Client: The target is a RusA family crossover junction endodeoxyribonuclease from Actinomycetes.

Target sequence: MISFFVPGTPAGQGSKTFYGKGRMAESSKKLKPWRDEVTRVAKLHALDAPIDLPVRVYATFWIERPGRPKFADYPATPFDLDKLCRGVGDALQQSGLLKDDSRIVTWVAKKRWALDTPGASISIEPVTPAD

Starting nanobody: QVQLQESGGGSVQAGGSLTLSCAASGYTDSLNVTGWFRQAPGKENEGVAAILLDFGGTTYADSVKGRFTISRDNAKDTVYLRMNSLKPEDTAIYYCASGPIFRFRSPRADYWGQGTQVTVSS

The two are predicted to dock like this:
Amino acid sequence: MISFFVPGTPAGQGSKTFYGKGRMAESSKKLKPWRDEVTRVAKLHALDAPIDLPVRVYATFWIERPGRPKFADYPATPFDLDKLCRGVGDALQQSGLLKDDSRIVTWVAKKRWALDTPGASISIEPVTPAD
Amino acid sequence: QVQLQESGGGSVQAGGSLTLSCAASGYTDSLNVTGWFRQAPGKENEGVAAILLDFGGTTYADSVKGRFTISRDNAKDTVYLRMNSLKPEDTAIYYCASGPIFRFRSPRADYWGQGTQVTVSS
Repeated sequence: MISFFVPGTPAGQGSKTFYGKGRMAESSKKLKPWRDEVTRVAKLHALDAPIDLPVRVYATFWIERPGRPKFADYPATPFDLDKLCRGVGDALQQSGLLKDDSRIVTWVAKKRWALDTPGASISIEPVTPAD
Repeated sequence: QVQLQESGGGSVQAGGSLTLSCAASGYTDSLNVTGWFRQAPGKENEGVAAILLDFGGTTYADSVKGRFTISRDNAKDTVYLRMNSLKPEDTAIYYCASGPIFRFRSPRADYWGQGTQVTVSS
């Protein structure tokens, strides 16, 4: 088991929004800084060789609470949880911590209002067959 | 800061049982994983068991699988290690460890307890 925290504003990979000629989607502007930070932090935990076996990934995305949230108890707003997971999977591969994000056979993930610092708590564990 | 306090260590005959406790205090909202490591005389520190505090997922060393059970009490910020069928080889100082950073096989954690002795006599 390897566990770490990535501070920042979680952003997900989603459909690009076209605003007109020569303009990029807002999701691209937010995603790259977040994915780069996940990659940087995950690289600090990289081993001599990438993890190249089936893994389960646990992720809690800590979302900054607005002053008047639409839903008080949960961040049931953009970004979509599956898009956040995809962004983490790509970053884990890009960091060299994980050989290929296809090694992720199980996701266990949630969004929560941040208690203090927004970001993501990420834990990676090899999946072992029964003895 | 976070403080970890181990308790429940002691001496027991082979085949006996002990339960270790790790009580966390201070800024515990930052904790993601709590686990147990052990160090026997002349040996390296090794992971014993770990639990994800939010998700409940567990990890065990192969040498303790089926004999040891890690659990948590979220209401009291306490993690337990129930040790059954104890062997002389389980004799060690047991350390509680926790944090946002946690590595089981290459031992690393942000916070460490001071350790509790477990002695298993034949």

Consultant: Every structure here is a computed model, and every binding outcome is a prediction from those models, not a measurement.

Client: Should the binder changes G57I and R103G go into affinity maturation?

Consultant: No; they are predicted to undermine binding severely, so the starting design remains the template. I57 gains packing against target Y58, but G103 has no side chain to rest on target I2, and binder T59 loses its hydrogen bond to target E125. Either change could be responsible.

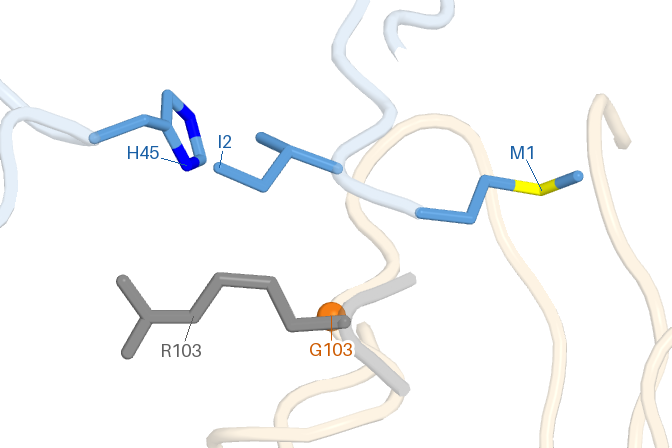
R103G beside target M1, I2 and H45, with the old side chain gray, the new residue orange and the target's residues blue. These views use one predicted model apiece and draw its polar contacts as dashes; some don't hold up in repeat predictions, and the text doesn't count them.

Client: How does binding shift, if at all, with D54W and T59K?

Consultant: It shifts sharply downward in the prediction, with no reliable bound arrangement. In the template, D54 forms a salt bridge with target K110 and a hydrogen bond with target T60, while T59 bonds to target E125. Bulky, uncharged tryptophan cannot keep that salt bridge, which may be part of the problem.

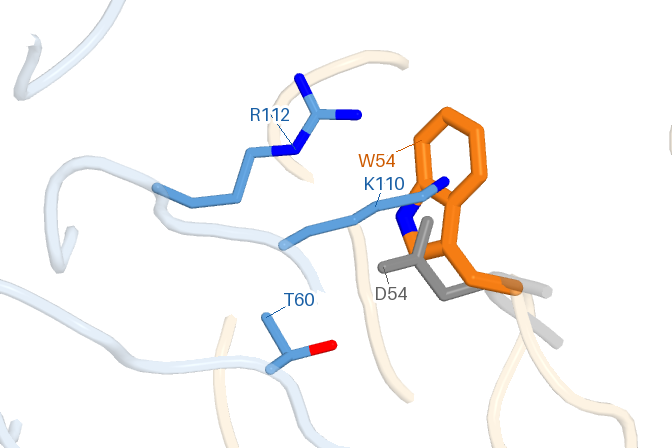
D54W beside target T60, K110 and R112.

Client: Is binding gained or reduced with Y27M and F104K?

Consultant: Greatly reduced, according to the model, which cannot place this variant with confidence. Methionine lacks the hydroxyl that likely lets Y27 hydrogen-bond to target D116. F104 pairs with target M1 through the backbone, as lysine also could, so that contact doesn't explain any harm from F104K.

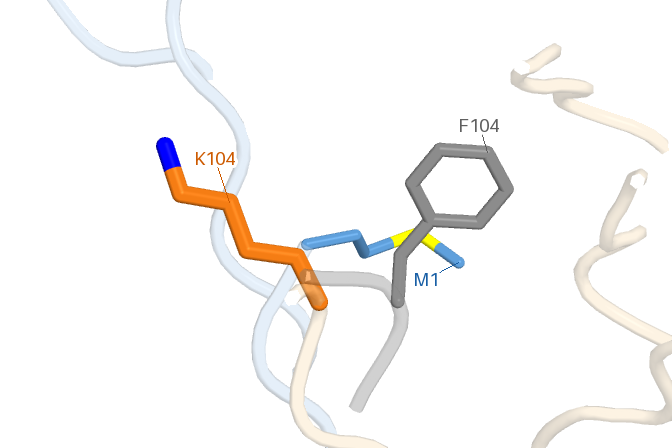
F104K beside target M1.

Client: With L52F and R103N, does the binder become less sticky toward the target?

Consultant: Yes, it is predicted to be far less sticky, and its position becomes uncertain. L52 lies against target M1 and Y58, where a rigid ring may not fit. Asparagine may also be too short to reach target I2 as R103 does.

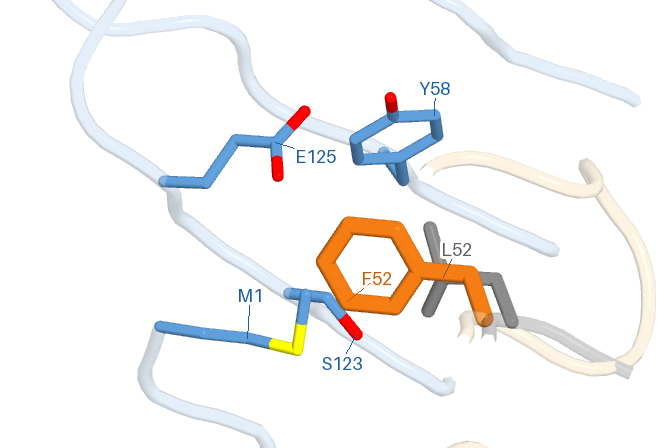
L52F beside target M1, Y58, S123 and E125.

Client: Would N32I with F55H be a gain or a loss for binding?

Consultant: A predicted gain, and this becomes the template. Binder position 32 trades hydrogen bonds to target S3 and S123 for packing against target F5 and S121. H55 still lies against target Y58, V108 and K110, and adds hydrogen bonds to target T60 and the backbone of target A59. A ring with polar atoms plausibly suits these strands, though the round isolates neither change.

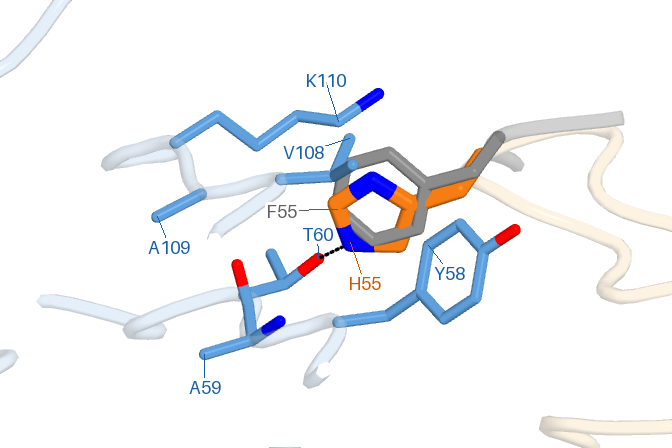
F55H beside target Y58, A59, T60, V108 and K110.

Client: Should D29L and F102Q be carried forward?

Consultant: No; they seem to weaken modelled binding drastically, leaving no trustworthy complex. In the template, D29 touches target L115, and F102 pairs backbone to backbone with target S3. The ring may help hold CDR3, the third binding loop, in shape for that pairing.

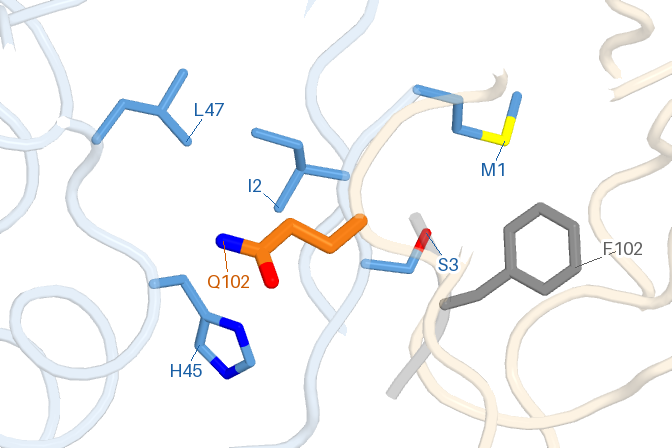
F102Q, overlaid on the template's pose, beside target M1, I2, S3, H45 and L47.

Client: Which way does binding move with H55N and I101L?

Consultant: Downward, by prediction. N55 keeps only target Y58, giving up the histidine's hydrogen bonds and its packing on target V108 and K110. Binder D54 also loses its backbone bond to target K110. L101 meets target H45 just as isoleucine does, so the missing ring is the likelier cause.

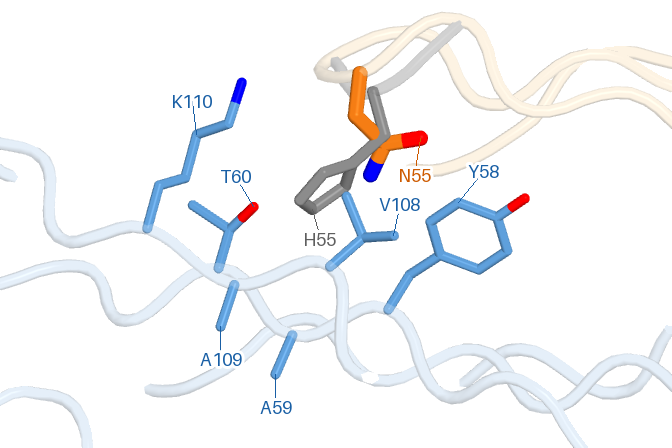
H55N beside target Y58, A59, T60, V108 and K110.

Client: Do G57R and P100K increase binding or reduce it?

Consultant: They reduce computed binding. R57 forms salt bridges with target E125 and D131 and a hydrogen bond with target Y58, but sits near the like charge of target R56. K100 touches target F5 while losing the proline's backbone bond to target F4. Repulsion or a looser loop may outweigh the new contacts.

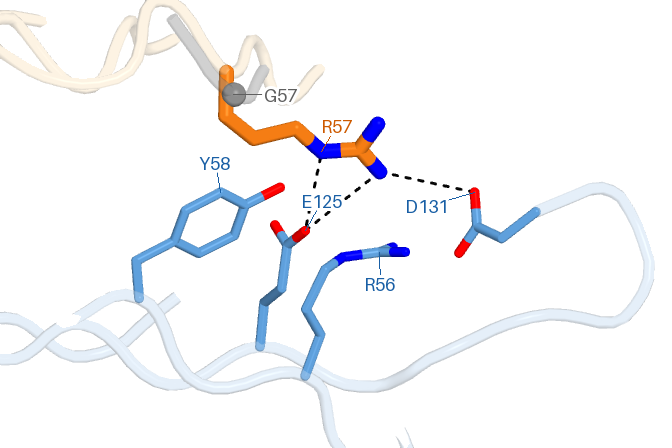
G57R beside target R56, Y58, E125 and D131.

Client: Do D29S and I101T make the binder less sticky?

Consultant: No, it is predicted to become stickier, and both changes enter the template. S29 leaves target L115 and only grazes target D116, while T101 stays against target H45. These contacts don't explain the improvement, although removing a negative charge near target D116 may ease repulsion.

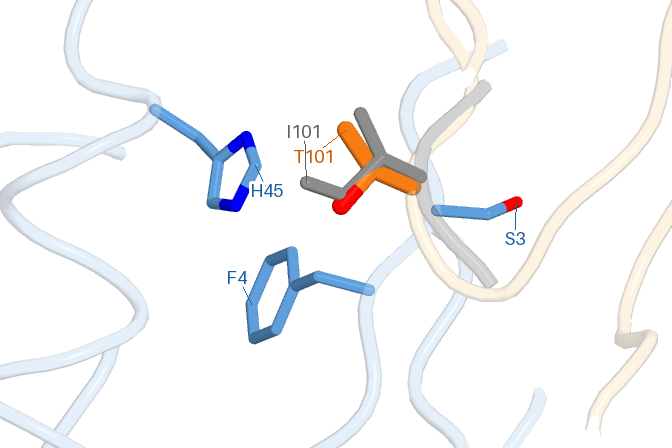
I101T beside target S3, F4 and H45.

Client: Would L52R with R108I be a gain or a loss?

Consultant: A large predicted loss, with no dependable docking. L52 nestles against target M1, Y58 and S123, where a long, charged side chain is probably hard to accommodate. Binder R108 only brushes target L44 and H45, but replacing it could still affect the loop.

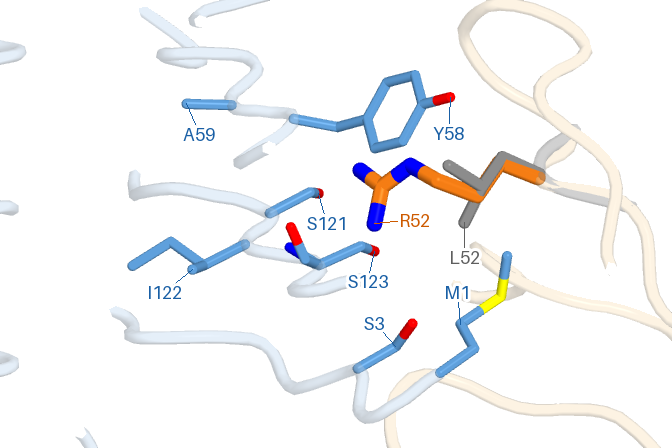
L52R, overlaid on the template's pose, beside target M1, S3, Y58 and S123.

Client: Do A50M and F102Y belong in affinity maturation?

Consultant: No; they are expected to undermine binding. M50 now presses on target M1, while binder T59 loses its contact there, which suggests competition for space. Y102 keeps the backbone bond to target S3, though its added hydroxyl may carry a cost of its own.

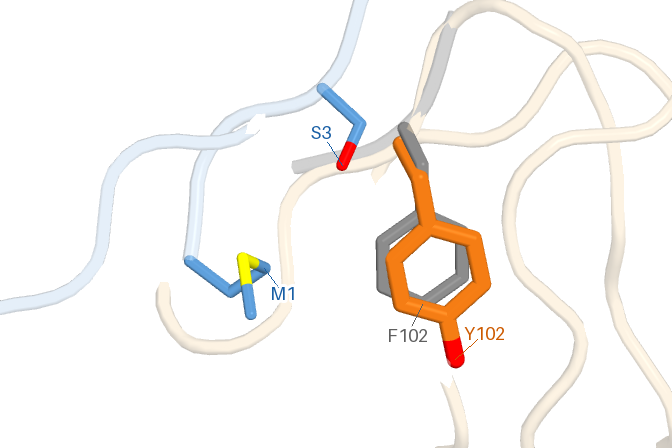
F102Y beside target M1 and S3.

Client: How does binding shift with Y27R and I32H?

Consultant: It shifts upward in the model, making this the template. R27 replaces tyrosine's hydrogen bond to target D116 with a salt bridge and also bonds to target T117. Binder S29 now engages target L115 and D116. H32 keeps target S121 but lets go of target F5, and binder P100 loses its backbone bond to target F4. Charge pairing with the target's loop plausibly helps, but the changes aren't tested separately.

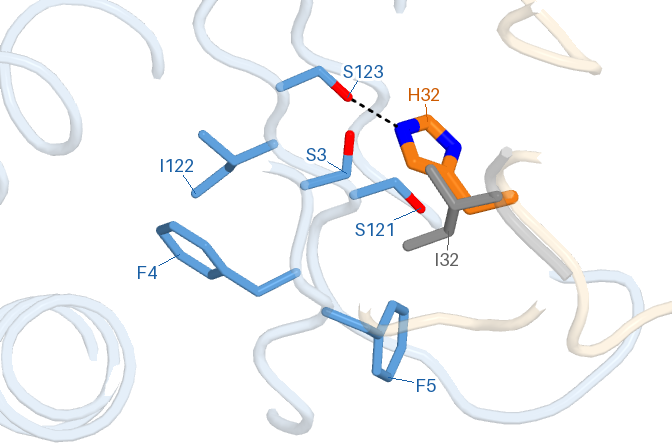
I32H beside target S3, F5, S121 and S123.

Client: Is binding gained or reduced with H32N and H55F, which restore two starting residues?

Consultant: Reduced, the prediction says. N32 recovers its hydrogen bonds to target S3 and S123, but F55 can only pack, forfeiting those to target A59 and T60. Binder S29 also loses its bond to target D116. This fits a preference for histidine at 55, although position 32 again changes alongside it.

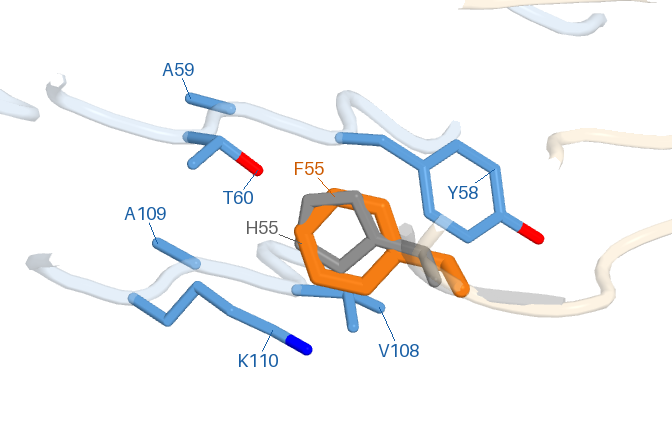
H55F beside target Y58, A59, T60, V108 and K110.

Client: With D54V and F102P, does the binder become less sticky?

Consultant: Yes, much less by prediction, and no convincing complex emerges. Valine removes the charge that D54 pairs with target K110 and R112 in this template. Proline has no backbone NH and restricts loop shape, so it could disrupt the pairing with target S3. Either might suffice.

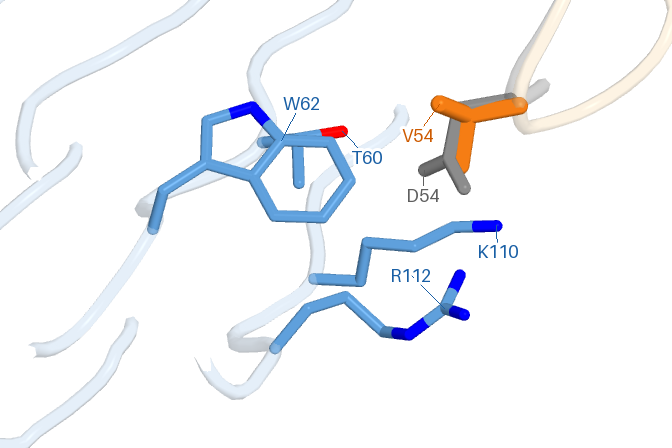
D54V, overlaid on the template's pose, beside target T60, W62, K110 and R112.

Client: Would G57L with P100Q be a gain or a loss?

Consultant: A loss in predicted binding. L57 adds packing against target Y58 and Q100 keeps target F5, but binder T59 slips off target M1. The contacts explain little; glycine's flexibility or proline's rigidity may matter more.

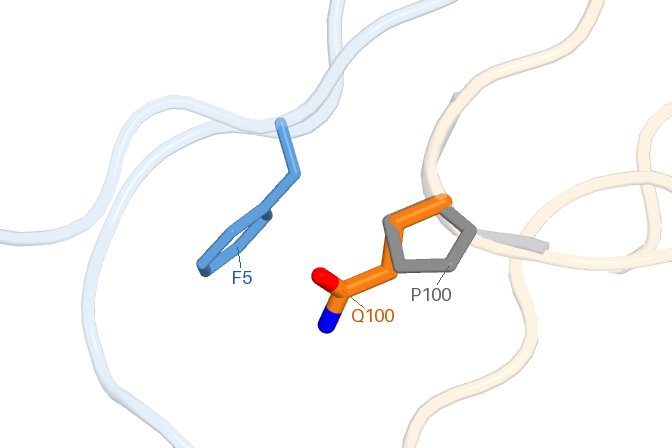
P100Q beside target F5.

Client: Which design comes out best overall?

Consultant: The template carrying Y27R, D29S, N32H, F55H and I101T, which is predicted to bind far better than the start and has a confidently modelled interface.

Its sequence: QVQLQESGGGSVQAGGSLTLSCAASGRTSSLHVTGWFRQAPGKENEGVAAILLDHGGTTYADSVKGRFTISRDNAKDTVYLRMNSLKPEDTAIYYCASGPTFRFRSPRADYWGQGTQVTVSS

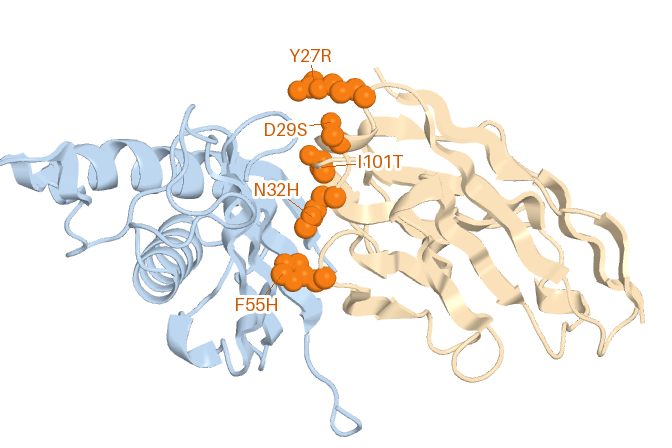
The whole final complex, with the target pale blue, the binder pale orange and side chains that differ from the start as orange spheres.

Client: What does this target want from a binder?

Consultant: The predictions favor an acidic side chain at binder position 54, facing target K110 and R112, and a hydrogen-bonding ring at 55, against target Y58, A59 and T60. They favor leucine at 52 beside target M1 and Y58, and threonine at 59 for target E125. Near target D116, they prefer a positive charge at 27 and a small, neutral polar residue at 29. Binder F102 and F104 pair through their backbones with target S3 and M1, and R103 holds target H45, while positions 32 and 101 appear more tolerant.

They disfavor removing the acid at 54, adding bulk or charge at 52, shortening R103, and losing the rings at 55, 102 or 104. Variants replacing binder G57 or P100 also fare worse, even with added contacts. Because every round pairs two changes, each preference for a single position remains an inference.